Target, the endoribonuclease YbeY from Betaproteobacteria: MNPELSLSVQYGVAEPRLPRWRLRRWAQRALDGAARDGLAECARAELSLRLVGQAEGRRLNHAYRERDYATNVLTFEYGTDPLGTARGDIVICVPVLAREAREQGKTLLDHAAHLTVHGVLHALGYDHIKARDARRMEALETAILTGMRIADPYA

Starting binder, a nanobody: ELQLVESGGGLVQAGGSLTVSCAASGSSLRSFNVGWSRQAPGKERELVAEIEEYGSIYYADTVKGRFTISRDNAKNTLYLQMNSLKPEDTAMYYCAADSHVIRVGRLPTYWGQGTQVTVSG

The nanobody's three binding loops share the site. CDR1 lies along the target's His128 to Lys130 loop. CDR2 reaches target Arg65, Arg67, Tyr69 and Thr71, and a helix bearing His114, Leu115 and His118. CDR3 pairs with the target strand at Thr75 and Glu77.

All structures and outcomes here are computed predictions, not laboratory measurements. Numbering is sequential along each chain, without an antibody scheme. Every mutation is in the binder and is judged against the baseline, the best design so far.

Round 1. What does E52R+Y110L do? Binder Glu52 rests on target Tyr69 and hydrogen-bonds to Thr71, while binder Tyr110 grazes target Ile129.

Result: The design ranks far lower. It has no reliable placement on the target, so contacts cannot explain the drop. Charge reversal at the more engaged position, 52, is the likelier cause.

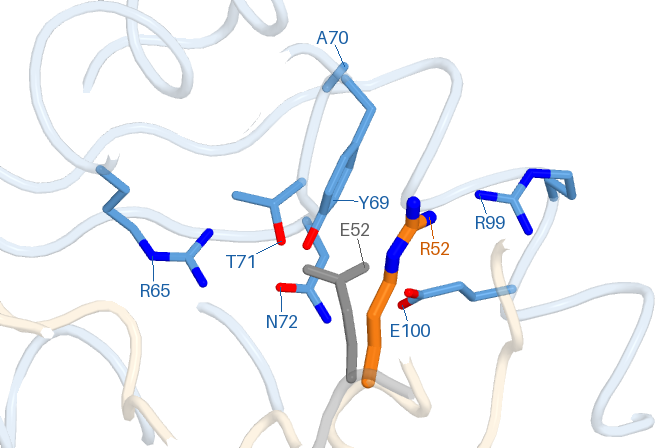
E52R near target Arg65, Tyr69 and Thr71, with the old side chain gray, the new one orange and target residues blue. Only one of the repeated predictions is pictured each time, with dashes for its possible hydrogen bonds; the description keeps to bonds found in a majority of the models.

Round 2. How does H100W fare? Binder His100 touches target Arg65, Val73 and Leu74, hydrogen-bonds to Thr71 and pairs backbones with Thr75.

Result: It ranks lower. Tryptophan keeps the pairing and meets target Val73 and His118, but loses the other contacts. Its larger ring probably fits poorly beside the strand.

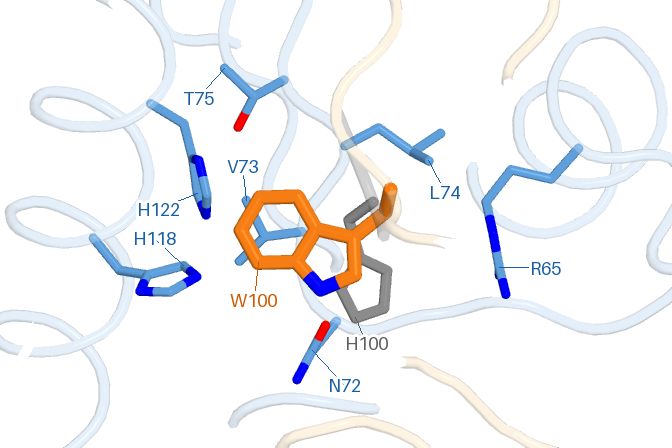
H100W beside target Val73, Thr75 and His118.

Round 3. What about N33Q+H100S? Binder Asn33 only brushes target Arg65, and binder His100 sits against the strand.

Result: The pair ranks lower. Gln33 hydrogen-bonds to target Arg65 and Thr71, while Ser100 gives up those partners and bonds to the Val73 backbone. New hydrogen bonds need not help, though either mutation could be responsible.

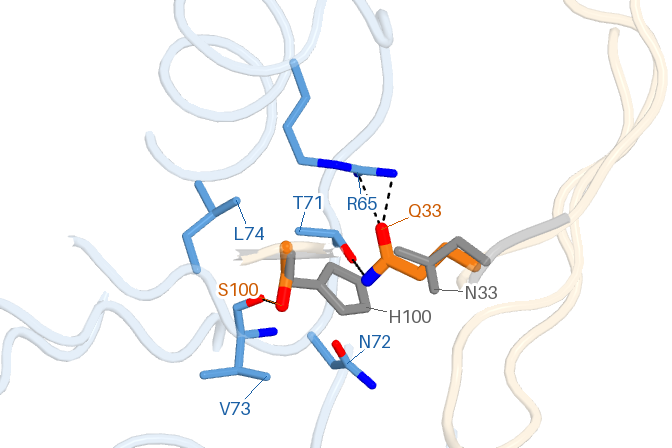
H100S and N33Q near target Arg65, Thr71 and Val73.

Round 4. Where does S31Y+Y54F land? Binder Ser31 contacts target His128. Binder Tyr54 lies against target Asn72 and Leu115 and hydrogen-bonds to His114 and His118.

Result: It ranks higher and becomes the baseline. Tyr31 extends to target Ala134 and hydrogen-bonds to Glu138, while Phe54 stays on the helix without its hydroxyl. The broader coverage plausibly helps, but neither mutation is tested alone.

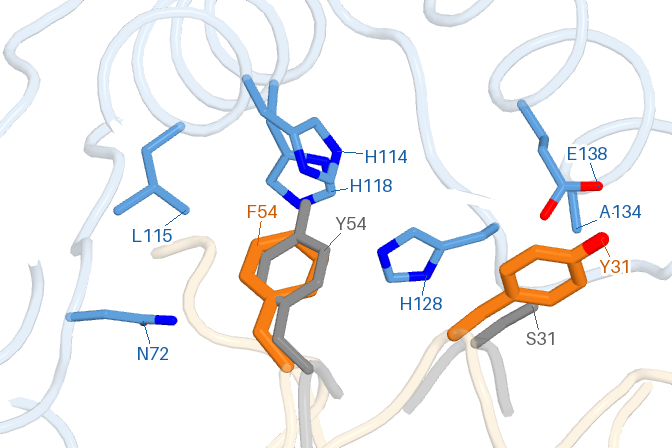
Y54F and S31Y with target His114, His118, His128 and Glu138.

Round 5. What follows from F54H+R103K? Binder Phe54 covers target His114, Leu115 and His118, and binder Arg103 forms salt bridges with target Glu77 and Asp127.

Result: This variant ranks lower. Lys103 keeps both bridges, but His54 loses the two target histidines, suggesting that a smaller, more polar ring covers this patch poorly.

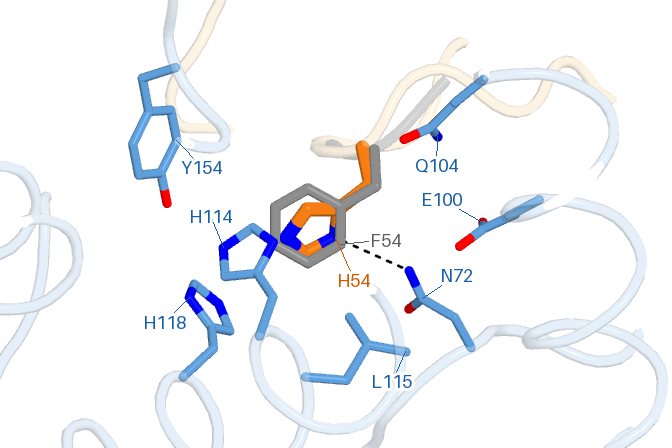
F54H facing target His114, Leu115 and His118.

Round 6. How does E52Y+Y58M+I102L compare? Binder Glu52 bonds to target Thr71 and now forms a salt bridge with Arg65. Binder Tyr58 touches target Tyr69, and binder Ile102 meets target Tyr64 and Phe76.

Result: It ranks far lower. Met58 and Leu102 keep their partners. Tyr52 reaches target Ala70 and Val96 but loses both of glutamate's polar links, and binder His100 also leaves target Arg65 and Thr71. Disruption of this polar cluster is the likely cost.

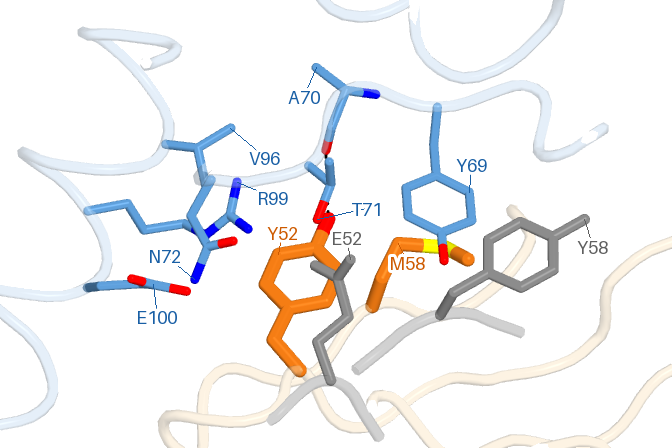
E52Y and Y58M around target Tyr69, Thr71 and Val96.

Round 7. What happens with S56D? Binder Ser56 hydrogen-bonds to target Arg99 and Glu100.

Result: The mutant ranks lower. Asp56 gains a salt bridge to target Arg99 but sits near target Glu100 and Glu103, whose repulsion probably outweighs it.

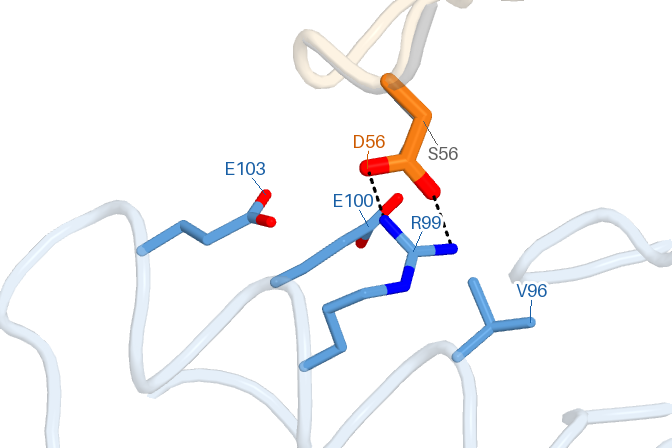
S56D beside target Arg99, Glu100 and Glu103.

Round 8. What does F32N+E53R change? Binder Phe32 leans on target Ile129, and binder Glu53 hydrogen-bonds to target His118.

Result: The design ranks lower. Both new residues hydrogen-bond to target His128, and Arg53 adds a bond to target Tyr154 and a salt bridge to Glu138. These gains leave the drop unexplained, though losing the aromatic ring may matter.

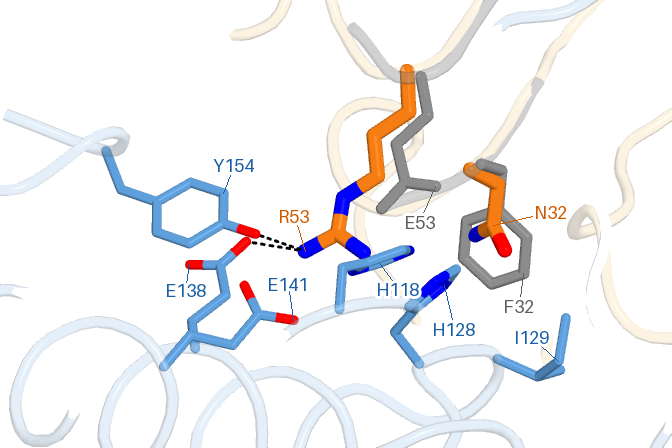
E53R and F32N near target His118, His128, Ile129 and Glu138.

Round 9. And F32Y, which adds a hydroxyl to the binder ring resting on target Ile129?

Result: The ranking is about unchanged, and Phe32 stays. Tyr32 shifts onto target His128 and bonds to the backbone there and at Ile129, apparently an even trade.

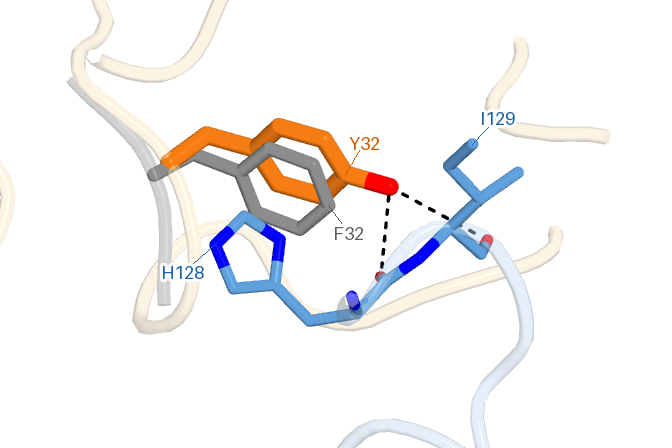
F32Y next to target His128 and Ile129.

Round 10. How does Y58L+D98E+S99F fare? Binder Tyr58 touches target Tyr69, binder Asp98 forms salt bridges with target Arg65 and Arg67, and binder Ser99 skims target Arg65 and His128.

Result: It ranks far lower. Leu58 and Glu98 preserve their contacts, and Phe99 presses against target His122 and Asp127 to Ile129. Binder His100 loses target Arg65 and Thr71, so the added bulk may displace CDR3.

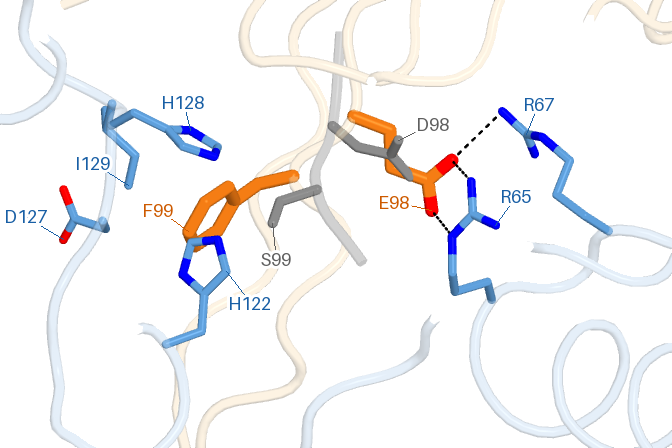
S99F and D98E with target Arg65, Arg67, His122 and His128.

Round 11. What does I102M do? Binder Ile102 nestles against target Tyr64 and Phe76 and pairs backbones with Thr75 and Glu77.

Result: It ranks about level, so the baseline stands. Methionine keeps all these contacts, suggesting that the exact hydrophobic shape matters little.

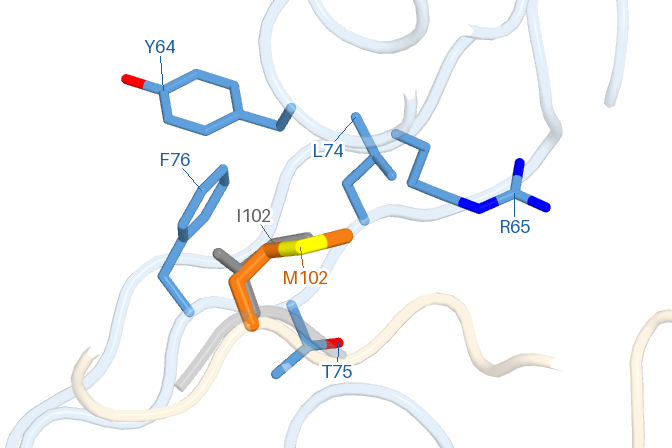
I102M against target Tyr64 and Phe76.

Round 12. What about H100G, which removes the binder side chain touching target Arg65, Thr71, Val73 and Leu74?

Result: Glycine ranks higher and joins the baseline. Only its backbone pairing with target Thr75 remains, while binder Phe32 moves to target His128, and binder Glu1 and Leu47 gain target Ile129 and Arg67, respectively. Glycine may let the loop meet the strand with less strain than histidine, tryptophan or serine allows.

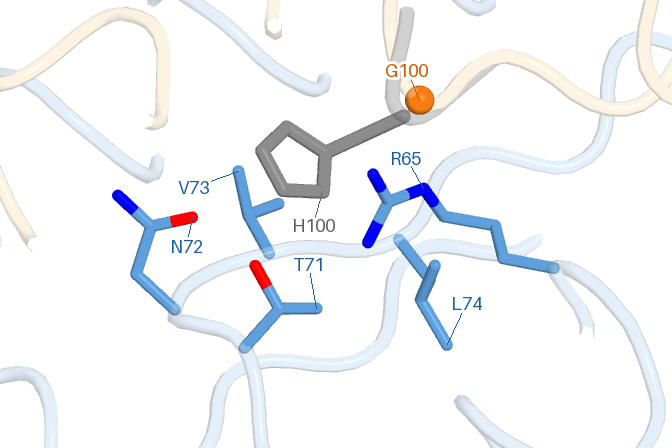
H100G near target Arg65, Thr71, Val73 and Leu74.

Round 13. Where does Y31W+N33E+E52W land? Binder Tyr31 bonds to target Glu138, binder Asn33 grazes target Arg65, and binder Glu52 links to target Arg65 and Thr71.

Result: It ranks far lower. Trp31 and Trp52 spread over more surface but lose those polar links, and Glu33 forms its own salt bridge to target Arg65. Every replacement of binder Glu52 so far accompanies a large drop, which implicates it without isolating it.

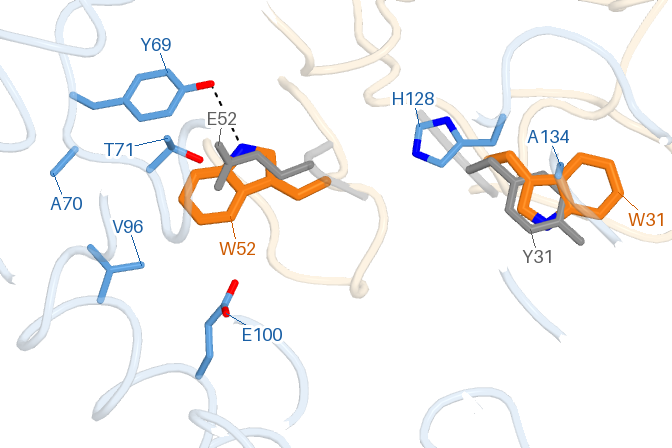
E52W and Y31W with target Tyr69, Thr71, His128 and Ala134.

Round 14. How does Y58V+S99E+V104D compare? Binder Tyr58 rests on target Tyr69, while binder Ser99 and Val104 scarcely reach target His122 and Glu77, respectively.

Result: The trio ranks higher and is carried forward. Val58 keeps target Tyr69, and Asp104 remains peripheral. Glu99 settles against target His122, Asp127 and His128, hydrogen-bonding to the side chain and backbone of His128. Those bonds may explain the gain, despite the like charge of Asp127 and the loss of binder Glu52's salt bridge.

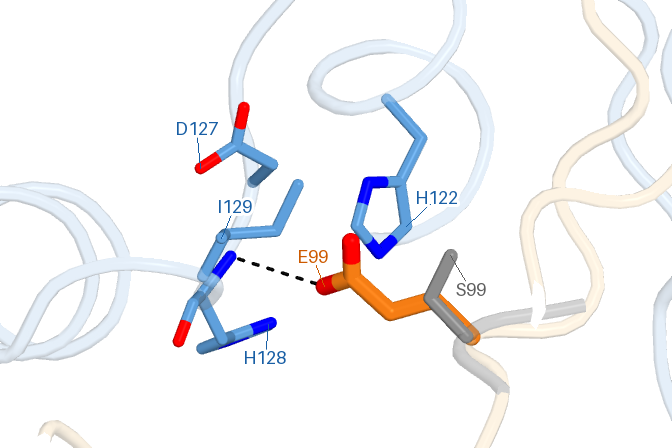
S99E beside target His122, Asp127 and His128.

Round 15. What happens with I102W, where the binder's isoleucine meets target Tyr64 and Phe76?

Result: The rank hardly moves, and Ile102 stays. Tryptophan holds the same contacts, although salt bridges from binder Arg30 to target Glu138 and binder Asp98 to target Arg67 lapse. The patch seems to accept bulk without rewarding it.

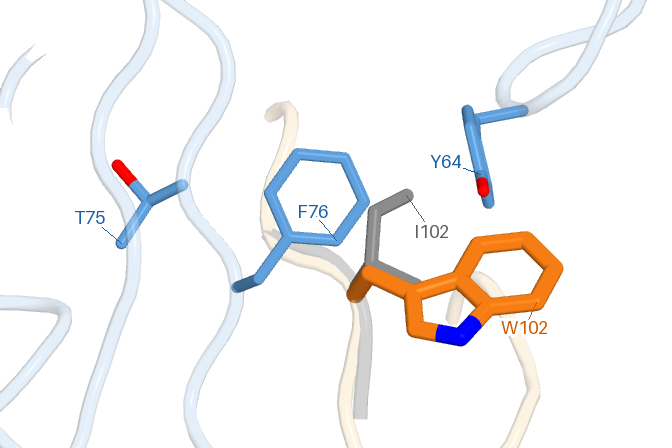
I102W against target Tyr64, Thr75 and Phe76.

Round 16. What does F54Y+V101Y+Y110D do? Binder Phe54 covers the target helix and bonds through its backbone to target Gln104. Binder Val101 and Tyr110 touch target His122 and Ile129, respectively.

Result: The design ranks lower. Tyr54 bonds to target His114 but loses His118 and Gln104. Tyr101 adds target Thr75 and Asp127, and Asp110 makes no lasting contact. The losses at 54 and 110 are both plausible causes.

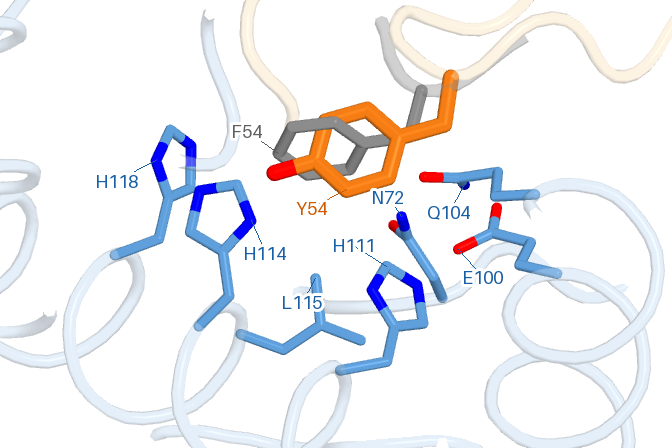
F54Y among target Gln104, His114, Leu115 and His118.

Round 17. How does E99L+G100H+V101Y fare? Binder Glu99 bonds to target His128, binder Gly100 pairs with target Thr75, and binder Val101 touches target His122.

Result: It ranks about the same, leaving the baseline in place. Leu99 trades the bonds to target His128 for packing there and on Ile129. His100 regains target Arg65, Thr71 and Val73, and Tyr101 again adds target Thr75 and Asp127. Gains and losses may cancel.

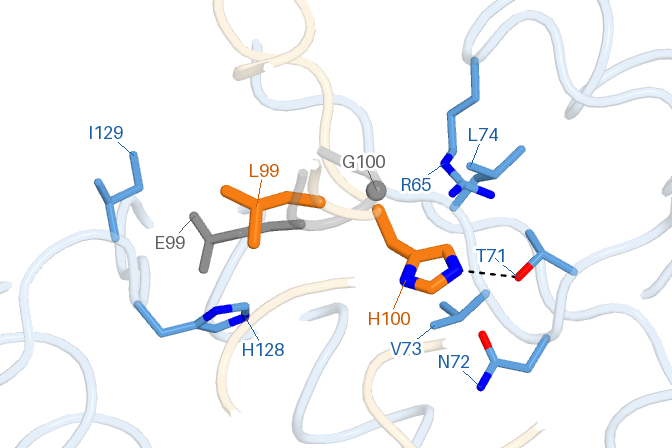
E99L and G100H near target Arg65, Thr71, His128 and Ile129.

The best design is that of round 14, carrying S31Y+Y54F+Y58V+S99E+H100G+V104D. It ranks far higher than the start, and its interface is predicted with confidence.

Its sequence: ELQLVESGGGLVQAGGSLTVSCAASGSSLRYFNVGWSRQAPGKERELVAEIEEFGSIVYADTVKGRFTISRDNAKNTLYLQMNSLKPEDTAMYYCAADEGVIRDGRLPTYWGQGTQVTVSG

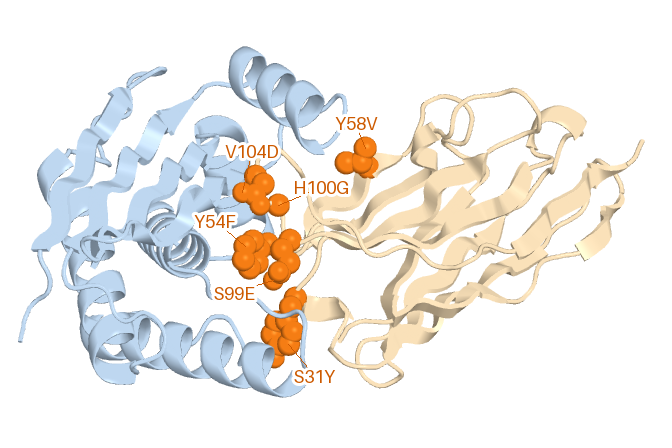
The whole final complex, with the target pale blue, the binder pale orange and side chains that differ from the start as orange spheres.

For this target, the predictions favor a CDR3 whose backbone pairs with target Thr75 and Glu77. Glycine at binder position 100 is the one gain shown in isolation, while position 102 accepts isoleucine, methionine or tryptophan against target Tyr64 and Phe76. Acidic binder residues 50 and 98 face target Arg65 and Arg67, and binder Glu52, bonded to target Thr71, appears especially worth keeping.

With less certainty, since they arrive alongside other mutations, the predictions favor binder Tyr31 reaching target Glu138, binder Phe54 covering the helix and binder Glu99 bonding to target His128. Binder position 32 takes phenylalanine or tyrosine, and 56 does better as neutral serine than as aspartate. The changes to avoid are large replacements at 52, tryptophan at 100 and, tentatively, histidine at 54 and phenylalanine at 99.